Engineer: The target is a DUF192 domain-containing protein from Bacilli, possibly just one domain of it: MSGVHFFVGGEILIATLSHSENVIAKNVKKAYSFPKRLRGLLFTKSLDPHSGIHIKPCRSVHTYFMKYPIDIVYLDKQNRIVGLEHFVSPGKRGLHFESAYSVLELAAGRIEELGLQEGQPINIKPKGEKAS

The starting antibody Fv, numbered sequentially along each chain: VH: DVQLQESGPSLVKPSQTLSLTCSVTGDPKRKLALSWIRKFPGNRLEYMGYVFSKRSLYYNPSLKSRISITRDTSKNQYYLDLNSVTTEDTATYYCANLTLHYWGQGTLVTVSA VL: DIVLTQSPATLSVTPGNSVSLSCRASQSVYQYLHWYQQKSHESPRLLIKAASQRLSGIPSRFSGSGSGTDFTLSINSVETEDFGMYFCQQSLSRPFTFGGGTKLEIK

Predicted structure:
Amino acid sequence: MSGVHFFVGGEILIATLSHSENVIAKNVKKAYSFPKRLRGLLFTKSLDPHSGIHIKPCRSVHTYFMKYPIDIVYLDKQNRIVGLEHFVSPGKRGLHFESAYSVLELAAGRIEELGLQEGQPINIKPKGEKAS
Amino acid sequence: DVQLQESGPSLVKPSQTLSLTCSVTGDPKRKLALSWIRKFPGNRLEYMGYVFSKRSLYYNPSLKSRISITRDTSKNQYYLDLNSVTTEDTATYYCANLTLHYWGQGTLVTVSA
Amino acid sequence: DIVLTQSPATLSVTPGNSVSLSCRASQSVYQYLHWYQQKSHESPRLLIKAASQRLSGIPSRFSGSGSGTDFTLSINSVETEDFGMYFCQQSLSRPFTFGGGTKLEIK
């Protein structure tokens, strides 16, 4: 019996800064369906620096039942950064941002490392997709 | 490369406000989540808090609202204000980024009558 | 607050010998434990992040291990420039906290 495994093809995204194309995260899980939004990062032991999860639609998150801290990037419908939270400990509620439509969760410290700022637009595309 | 440098008085009287500045150079367009840490006599380190923006900041509860950490957007400088100091606030004060990788040189502040 | 307890408080070693420094957390911090060196009149220098990830430019004689509550910094073949204070620090939850330090000194 080979067991059960999850297929993640097509569900893996890459996030980049739109103006520079600098990479934010190369392996971003897509959490756009209700079950995936509910699951989030529940069953992970850590988040590698180049990984993340994009939760859409989503205006606010929490870290209850998480095992590690994360950075949280709040995005509007045009994928512009409208809010940032650094090193959010397990067991906390995230902030609320009025114009947020989706959330990108990253390994703790990535916002600082990449110099992310409010107002920056980002691209979130399936891994391997090219500009047209 | 980011470089951090603390400045401010080395002597403060009890009950006054301790005020320090952290100047950031090397990458002036980069906005940091800037932390303050202090080291007491006897080598005990205490994380004091950080500021990134008005809505994104943290203060250690041990400082009981005596602390304010702010940023001057025009000068790329960060400020620590610690109110109502006592001799127990005598320490070397450091600024650092949030991941505590880049540190200033530190400045000794003595609280003494 | 998460308490980090470092032992021993002082460790005397002859250069060329190897040592291990201990950090114990009051609760699991998983891998979110970091090691710093501080020499006299200098600021702290990050050596190891996330329990075992050595920073660029840090000599390979430094290594970190452990997870959960028990962590070790190992220095193989101590050199004279290694003497000073060593601190552990956790980033699992705020406030971030530091251990009380281990002084590494010449025997």
């Amino acid at each position: 019996m080979s067991g059960v495994h999850f297929f993640v093809g097509g569900e893996i995204l890459i996030a980049t800064l739109s103006h520079s194309e600098n990479v934010i995260a190369k392996n971003v899980k897509k959490a756009y369906s209700f079950p995936k939004r509910l699951r989030g990062l529940l069953f992970t032991k850590s988040l590698d620096p180049h990984s993340g999860i994009h939760i859409k639609p989503c205006r606010s998150v929490h870290t209850y039942f998480m095992k590690y801290p994360i950075d949280i990037v709040y995005l509007d419908k045009q994928n512009r950064i409208v809010g940032l939270e650094h090193f959010v400990s397990p067991g906390k509620r995230g902030l609320h941002f009025e114009s947020a439509y989706s959330v990108l969760e990253l390994a703790a410290g990535r916002i600082e490392e990449l110099g992310l700022q409010e107002g920056q637009p980002i691209n979130i595309k399936p891994k391997g997709e090219k500009a047209s | 490369d980011v470089q951090l440098q603390e400045s401010g008085p080395s002597l403060v009287k009890p009950s006054q406000t301790l005020s320090l500045t952290c100047s950031v150079t090397g990458d002036p367009k980069r906005k940091l989540a800037l932390s303050w840490i202090r080291k007491f006599p006897g080598n005990r380190l205490e994380y004091m808090g950080y500021v990134f923006s008005k809505r994104s900041l943290y203060y250690n509860p041990s400082l009981k609202s005596r602390i304010s950490i702010t940023r001057d957007t025009s000068k790329n400088q960060y400020y620590l204000d610690l109110n109502s100091v006592t001799t127990e606030d005598t320490a070397t004060y450091y600024c650092a980024n949030l991941t505590l990788h880049y540190w200033g040189q530190g400045t000794l502040v003595t609280v003494s009558a | 607050d998460i308490v980090l307890t470092q032992s021993p408080a002082t460790l005397s070693v002859t250069p060329g010998n190897s040592v291990s420094l201990s950090c114990r957390a009051s609760q699991s911090v998983y891998q979110y434990l970091h090691w710093y060196q501080q020499k006299s009149h200098e600021s702290p220098r990050l050596l190891i992040k996330a329990a075992s990830q050595r920073l660029s430019g840090i000599p390979s004689r430094f290594s970190g291990s452990g997870s959960g509550t028990d962590f070790t910094l190992s220095i193989n073949s101590v050199e004279t420039e290694d003497f000073g204070m060593y601190f552990c620090q956790q980033s699992l939850s705020r406030p971030f906290t530091f251990g009380g330090g281990t002084k590494l000194e010449i025997k």

Analyst: All the structures and changes in binding here are computed, and none is measured.

Engineer: Should I expect light F96->L to boost binding?

Analyst: No, expect a decline. Light F96, in CDR-L3, rests against the target's F87, and with leucine the complex cannot be modelled reliably. A smaller, aliphatic side chain probably makes a poorer partner for that ring. Phenylalanine stays.

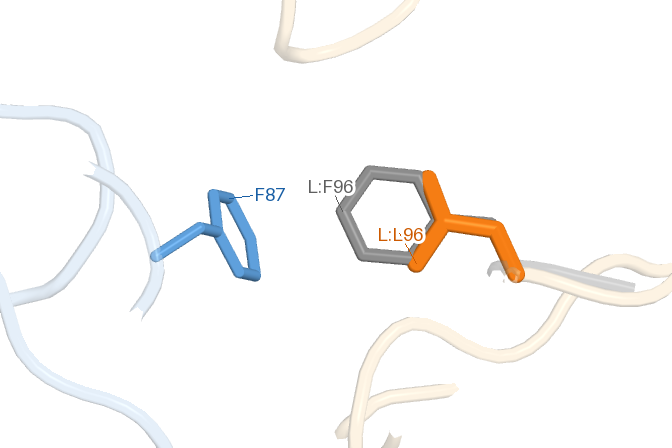
Light F96->L beside the target's F87, with the old side chain gray, the new one orange and target residues blue. Throughout, dashed lines are the polar contacts of just the one model drawn; some don't hold up in repeat predictions, and the text doesn't count them.

Engineer: Does heavy Y50->S hurt binding?

Analyst: Yes, it is predicted to hurt badly. Heavy Y50, in CDR-H2, only grazes the target's H86, yet the serine mutant has no dependable binding pose. So faint a contact doesn't explain the loss, though the ring may support neighboring loops. Tyrosine stays.

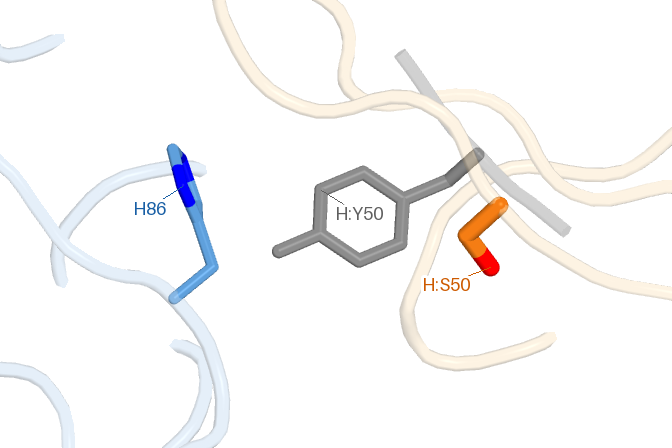
Heavy Y50->S with the target's H86.

Engineer: Is the heavy S56->D mutant expected to keep, gain or lose binding?

Analyst: It is likely to gain. In CDR-H2, serine just brushes the target's L84, E85 and H86. Aspartate sits against E85 and H86 and hydrogen bonds to both the backbone and side chain of H86. Those bonds plausibly outweigh the cost of approaching the acidic E85. Meanwhile, heavy A33 takes over from heavy L32 in packing against the target's E112. This becomes the best design so far.

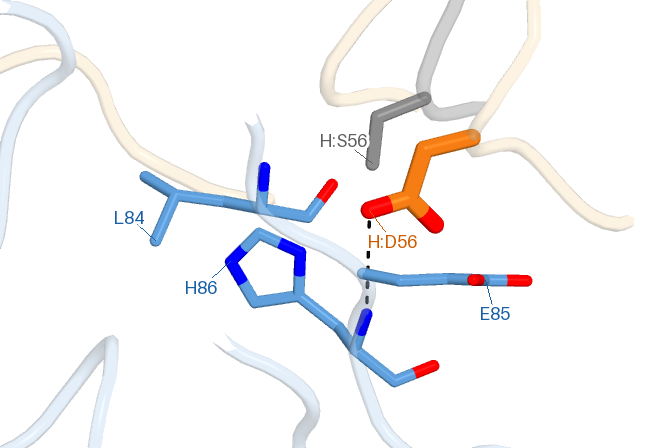
Heavy S56->D with the target's L84, E85 and H86.

Engineer: Is that design improved by heavy F52->Y?

Analyst: It appears so, by prediction. This CDR-H2 ring lies against the target's L84 and H86. Tyrosine keeps both contacts and also reaches the target's E118, forming a hydrogen bond. The added hydroxyl seems to supply a polar partner without sacrificing packing. The mutation joins heavy D56 in the best design so far.

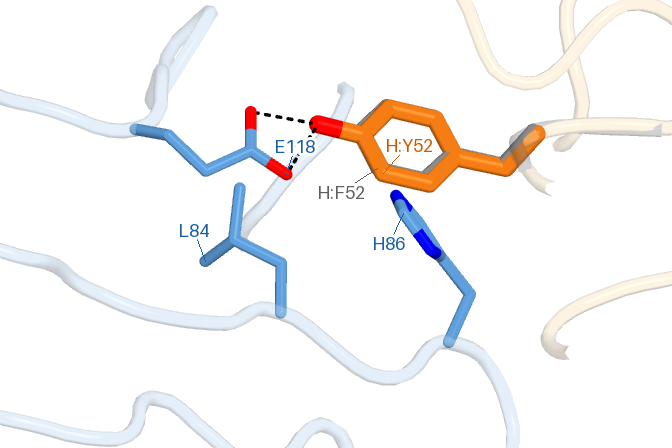
Heavy F52->Y with the target's L84, H86 and E118.

Engineer: Should I expect heavy S53->N with light S91->T to boost binding?

Analyst: No, expect essentially no change. Heavy position 53, in CDR-H2, makes no lasting target contact either way. In CDR-L3, light S91 leans on the target's F87, whereas threonine only skims F87 and P69. Elsewhere, light Y32 gains contact with P69 and light R94 hydrogen bonds to the F87 backbone, so gains and losses may cancel. Neither mutation is kept.

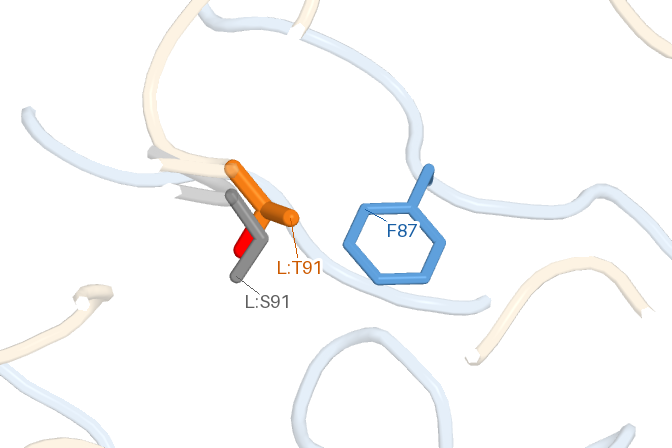
Light S91->T with the target's F87.

Engineer: Does light Y30->N with light R94->T hurt binding?

Analyst: No, the pair is predicted to help. In CDR-L1, Y30 lightly touches the target's K45 and K67, and asparagine retains only the touch on K45. In CDR-L3, R94 grazes the target's H86, F87 and S89, and threonine only S89. No new contact explains the gain. Shedding bulky side chains that do little might help, but neither mutation can be credited alone. Both enter the best design so far.

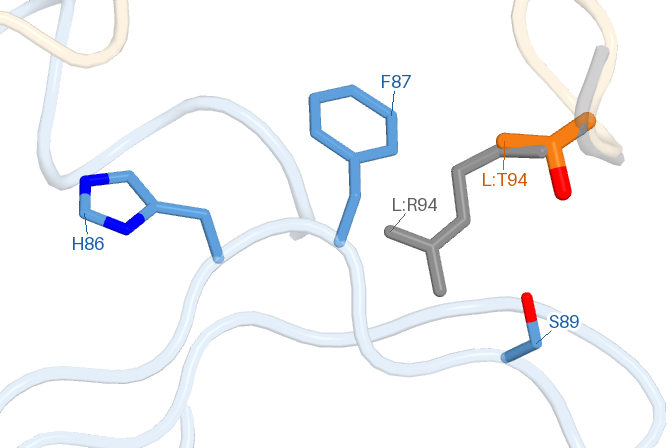
Light R94->T with the target's H86, F87 and S89.

Engineer: Would heavy L32->Y with light F96->W be expected to keep, gain or lose binding?

Analyst: It is likely to keep it. Heavy position 32, in CDR-H1, hardly meets the target's E112 with either residue. Light W96 rests on the target's F87 as phenylalanine does, which suggests, given the leucine result, that an aromatic ring matters there. Packing on E112 shifts from heavy A33 to heavy N97 and T99, and heavy R30 reaches the target's G115, with no net benefit. The pair is left out.

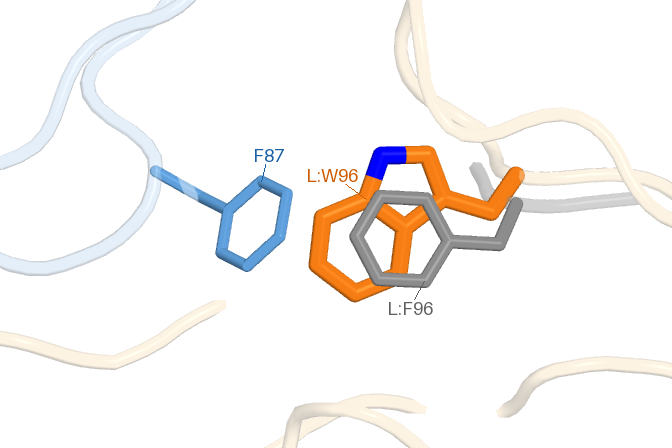
Light F96->W with the target's F87.

Engineer: Is the binder improved by heavy K29->G with light Q31->G?

Analyst: It appears not; predicted binding worsens. Heavy position 29 only brushes the target's Q117 before and after, and light position 31 has no persistent contact, so the contacts don't account for it. Glycine could loosen CDR-H1 or CDR-L1, where these residues respectively sit, making a loop costlier to order on binding. Both are dropped.

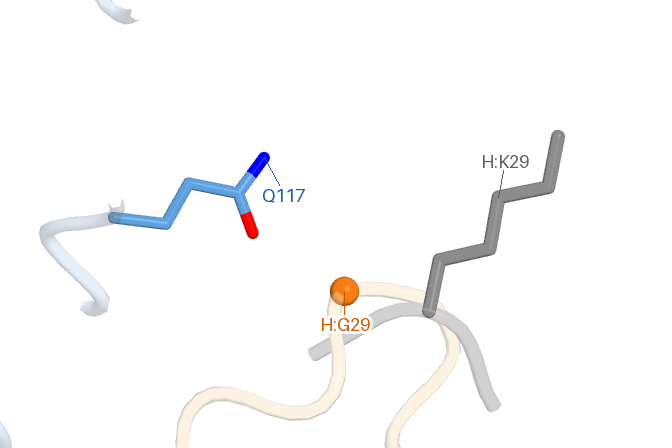
Heavy K29->G with the target's Q117.

Engineer: Should I expect a boost from heavy L32->Y with heavy H101->R?

Analyst: No, expect about the same binding. Tyrosine again just skims the target's E112, and position 101, in CDR-H3, finds no stable partner as histidine or arginine. Heavy R30 picks up the target's G115 and heavy L98 picks up E112, but these additions seem to count for little. The best design so far stands.

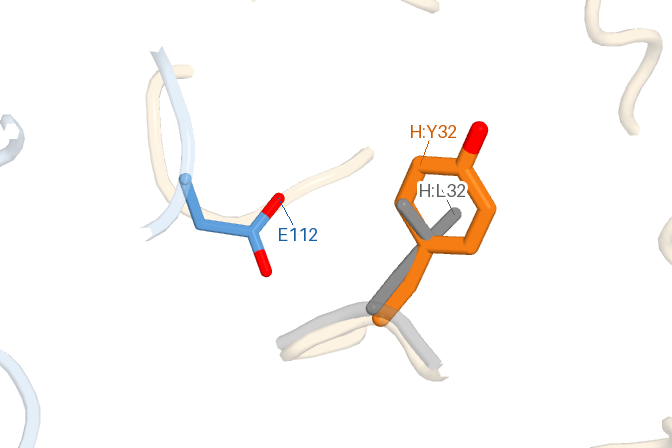
Heavy L32->Y with the target's E112.

Engineer: Does heavy L32->Y with light Q31->G hurt binding?

Analyst: No, modelled binding is essentially unchanged, and neither is adopted. Heavy Y32 stays marginal to the target's E112, whose packing again passes from heavy A33 to heavy N97 and T99. Light position 31 still has no steady contact. Since its glycine is tolerated here, suspicion for the earlier decline falls on heavy K29->G.

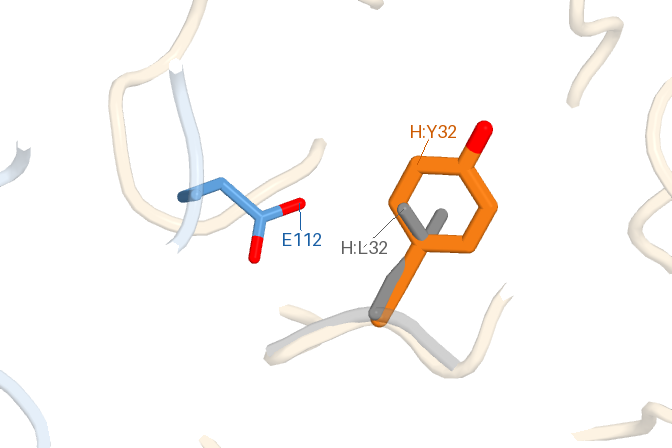
Heavy L32->Y near the target's E112.

Engineer: Is heavy K29->G with light S91->T expected to keep, gain or lose binding?

Analyst: It is likely to lose binding. Heavy position 29 still only grazes the target's Q117. Light S91 by now just brushes the target's P69 and F87, and threonine presses more firmly on F87. However, heavy R30 loses its hydrogen bond to the target's E112 backbone, and heavy A33 loses its E112 packing. Heavy K31 trades its backbone hydrogen bond with Q117 for packing on the target's G115 and Q117. Both mutants containing G29 decline, which suggests that glycine unsettles CDR-H1, though it is never tested alone. The pair is discarded.

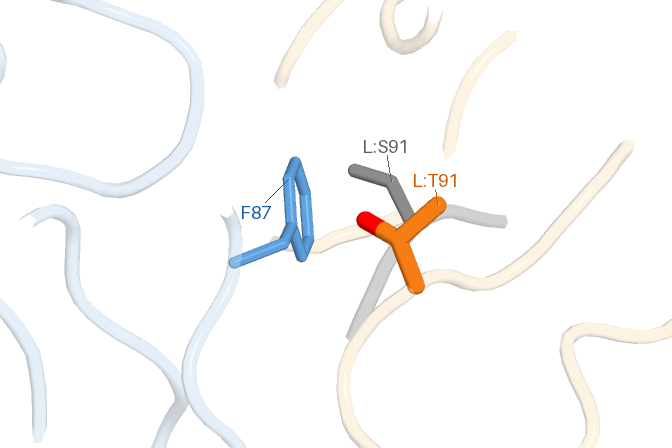
Light S91->T beside the target's F87.

Engineer: Is the binder improved by heavy L98->I?

Analyst: It appears not; the prediction hardly moves. In CDR-H3, both isomers lie against the target's H86 and F87. Isoleucine adds contact with the target's E112, while heavy D56 loses packing on H86. Either hydrophobic shape seems adequate, and leucine stays.

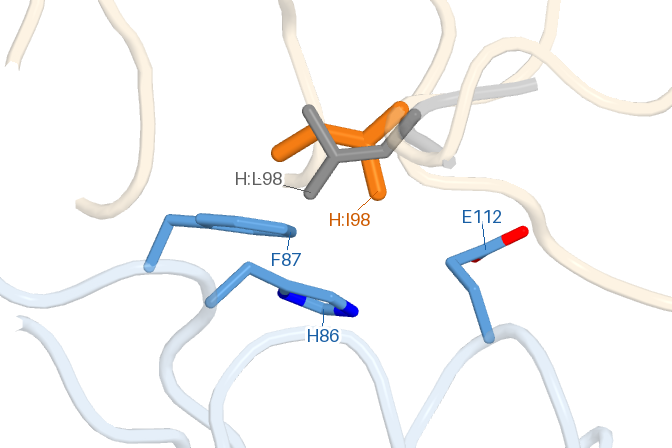
Heavy L98->I with the target's H86, F87 and E112.

Engineer: Should I expect heavy Y52->R with heavy N97->D to boost binding?

Analyst: No, expect a steep decline, with no trustworthy pose. Arginine replaces the ring that covers the target's L84 and H86 and hydrogen bonds to E118. Aspartate puts a negative charge in CDR-H3, where asparagine brushes the target's acidic E112. Lost packing, repulsion or both could be responsible. Neither is kept.

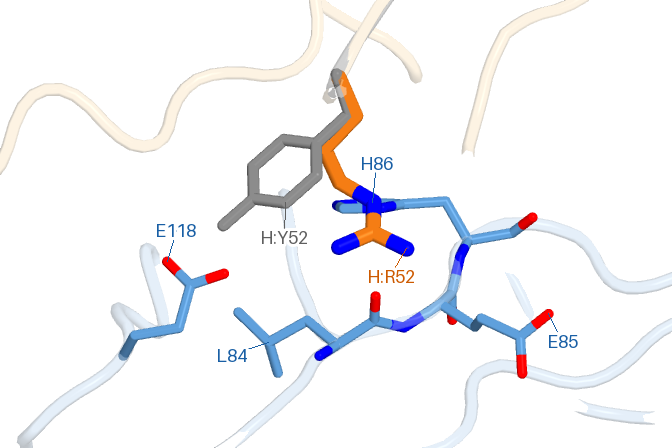
Heavy Y52->R, laid onto the earlier design's pose, with the target's L84, E85, H86 and E118.

Engineer: Does light K49->D with light T94->S hurt binding?

Analyst: Yes, a large loss is predicted. Light K49, a framework residue, forms a salt bridge with the target's E113, whereas aspartate has the same charge as E113 and holds no contact. Light position 94 just touches the target's S89 either way. The charge reversal is the likelier cause, although it isn't isolated. Both are rejected.

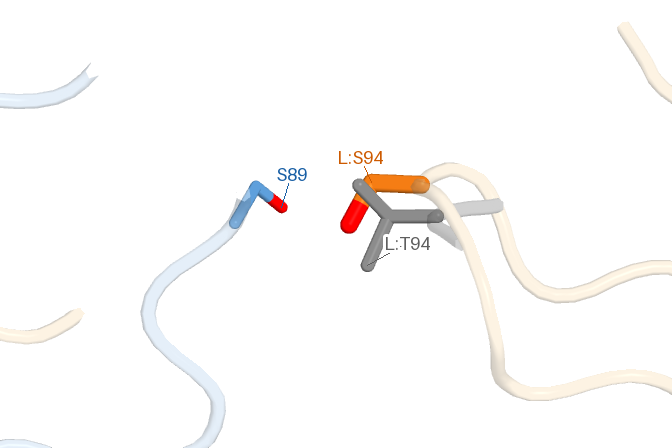
Light T94->S with the target's S89.

Engineer: Which design is best overall?

Analyst: The one carrying heavy S56->D, heavy F52->Y, light Y30->N and light R94->T. It is predicted to bind far better than the start, with a confidently modelled interface.

Its sequence: VH: DVQLQESGPSLVKPSQTLSLTCSVTGDPKRKLALSWIRKFPGNRLEYMGYVYSKRDLYYNPSLKSRISITRDTSKNQYYLDLNSVTTEDTATYYCANLTLHYWGQGTLVTVSA VL: DIVLTQSPATLSVTPGNSVSLSCRASQSVNQYLHWYQQKSHESPRLLIKAASQRLSGIPSRFSGSGSGTDFTLSINSVETEDFGMYFCQQSLSTPFTFGGGTKLEIK

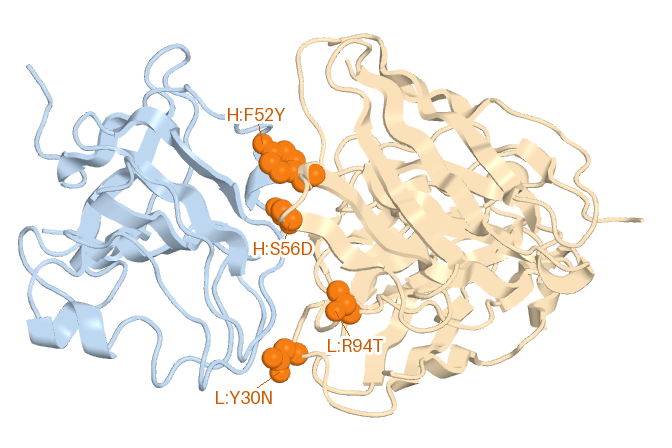
The whole final complex, with the target pale blue, the binder pale orange and side chains that differ from the start as orange spheres.

Engineer: What does this target want from a binder?

Analyst: The predictions favor surrounding the target's H86 and F87 with rings, hydrophobic side chains and hydrogen bonds. Heavy Y50 and D56 both hydrogen bond to H86 in the final model, while heavy Y52 covers it and reaches the target's E118. Heavy position 98 suits leucine or isoleucine, and light position 96 an aromatic ring against F87. On the target's helix, the models favor positive light K49 opposite E113, with heavy R30 and A33 hydrogen bonding to E112. At light positions 30 and 94, the smaller, neutral asparagine and threonine are favored as a pair.

The predictions argue against serine at heavy 50 and leucine at light 96. Less certainly, since these come in pairs, they also disfavor glycine at heavy 29, arginine at heavy 52, and aspartate at heavy 97 or light 49, near the target's E112 and E113.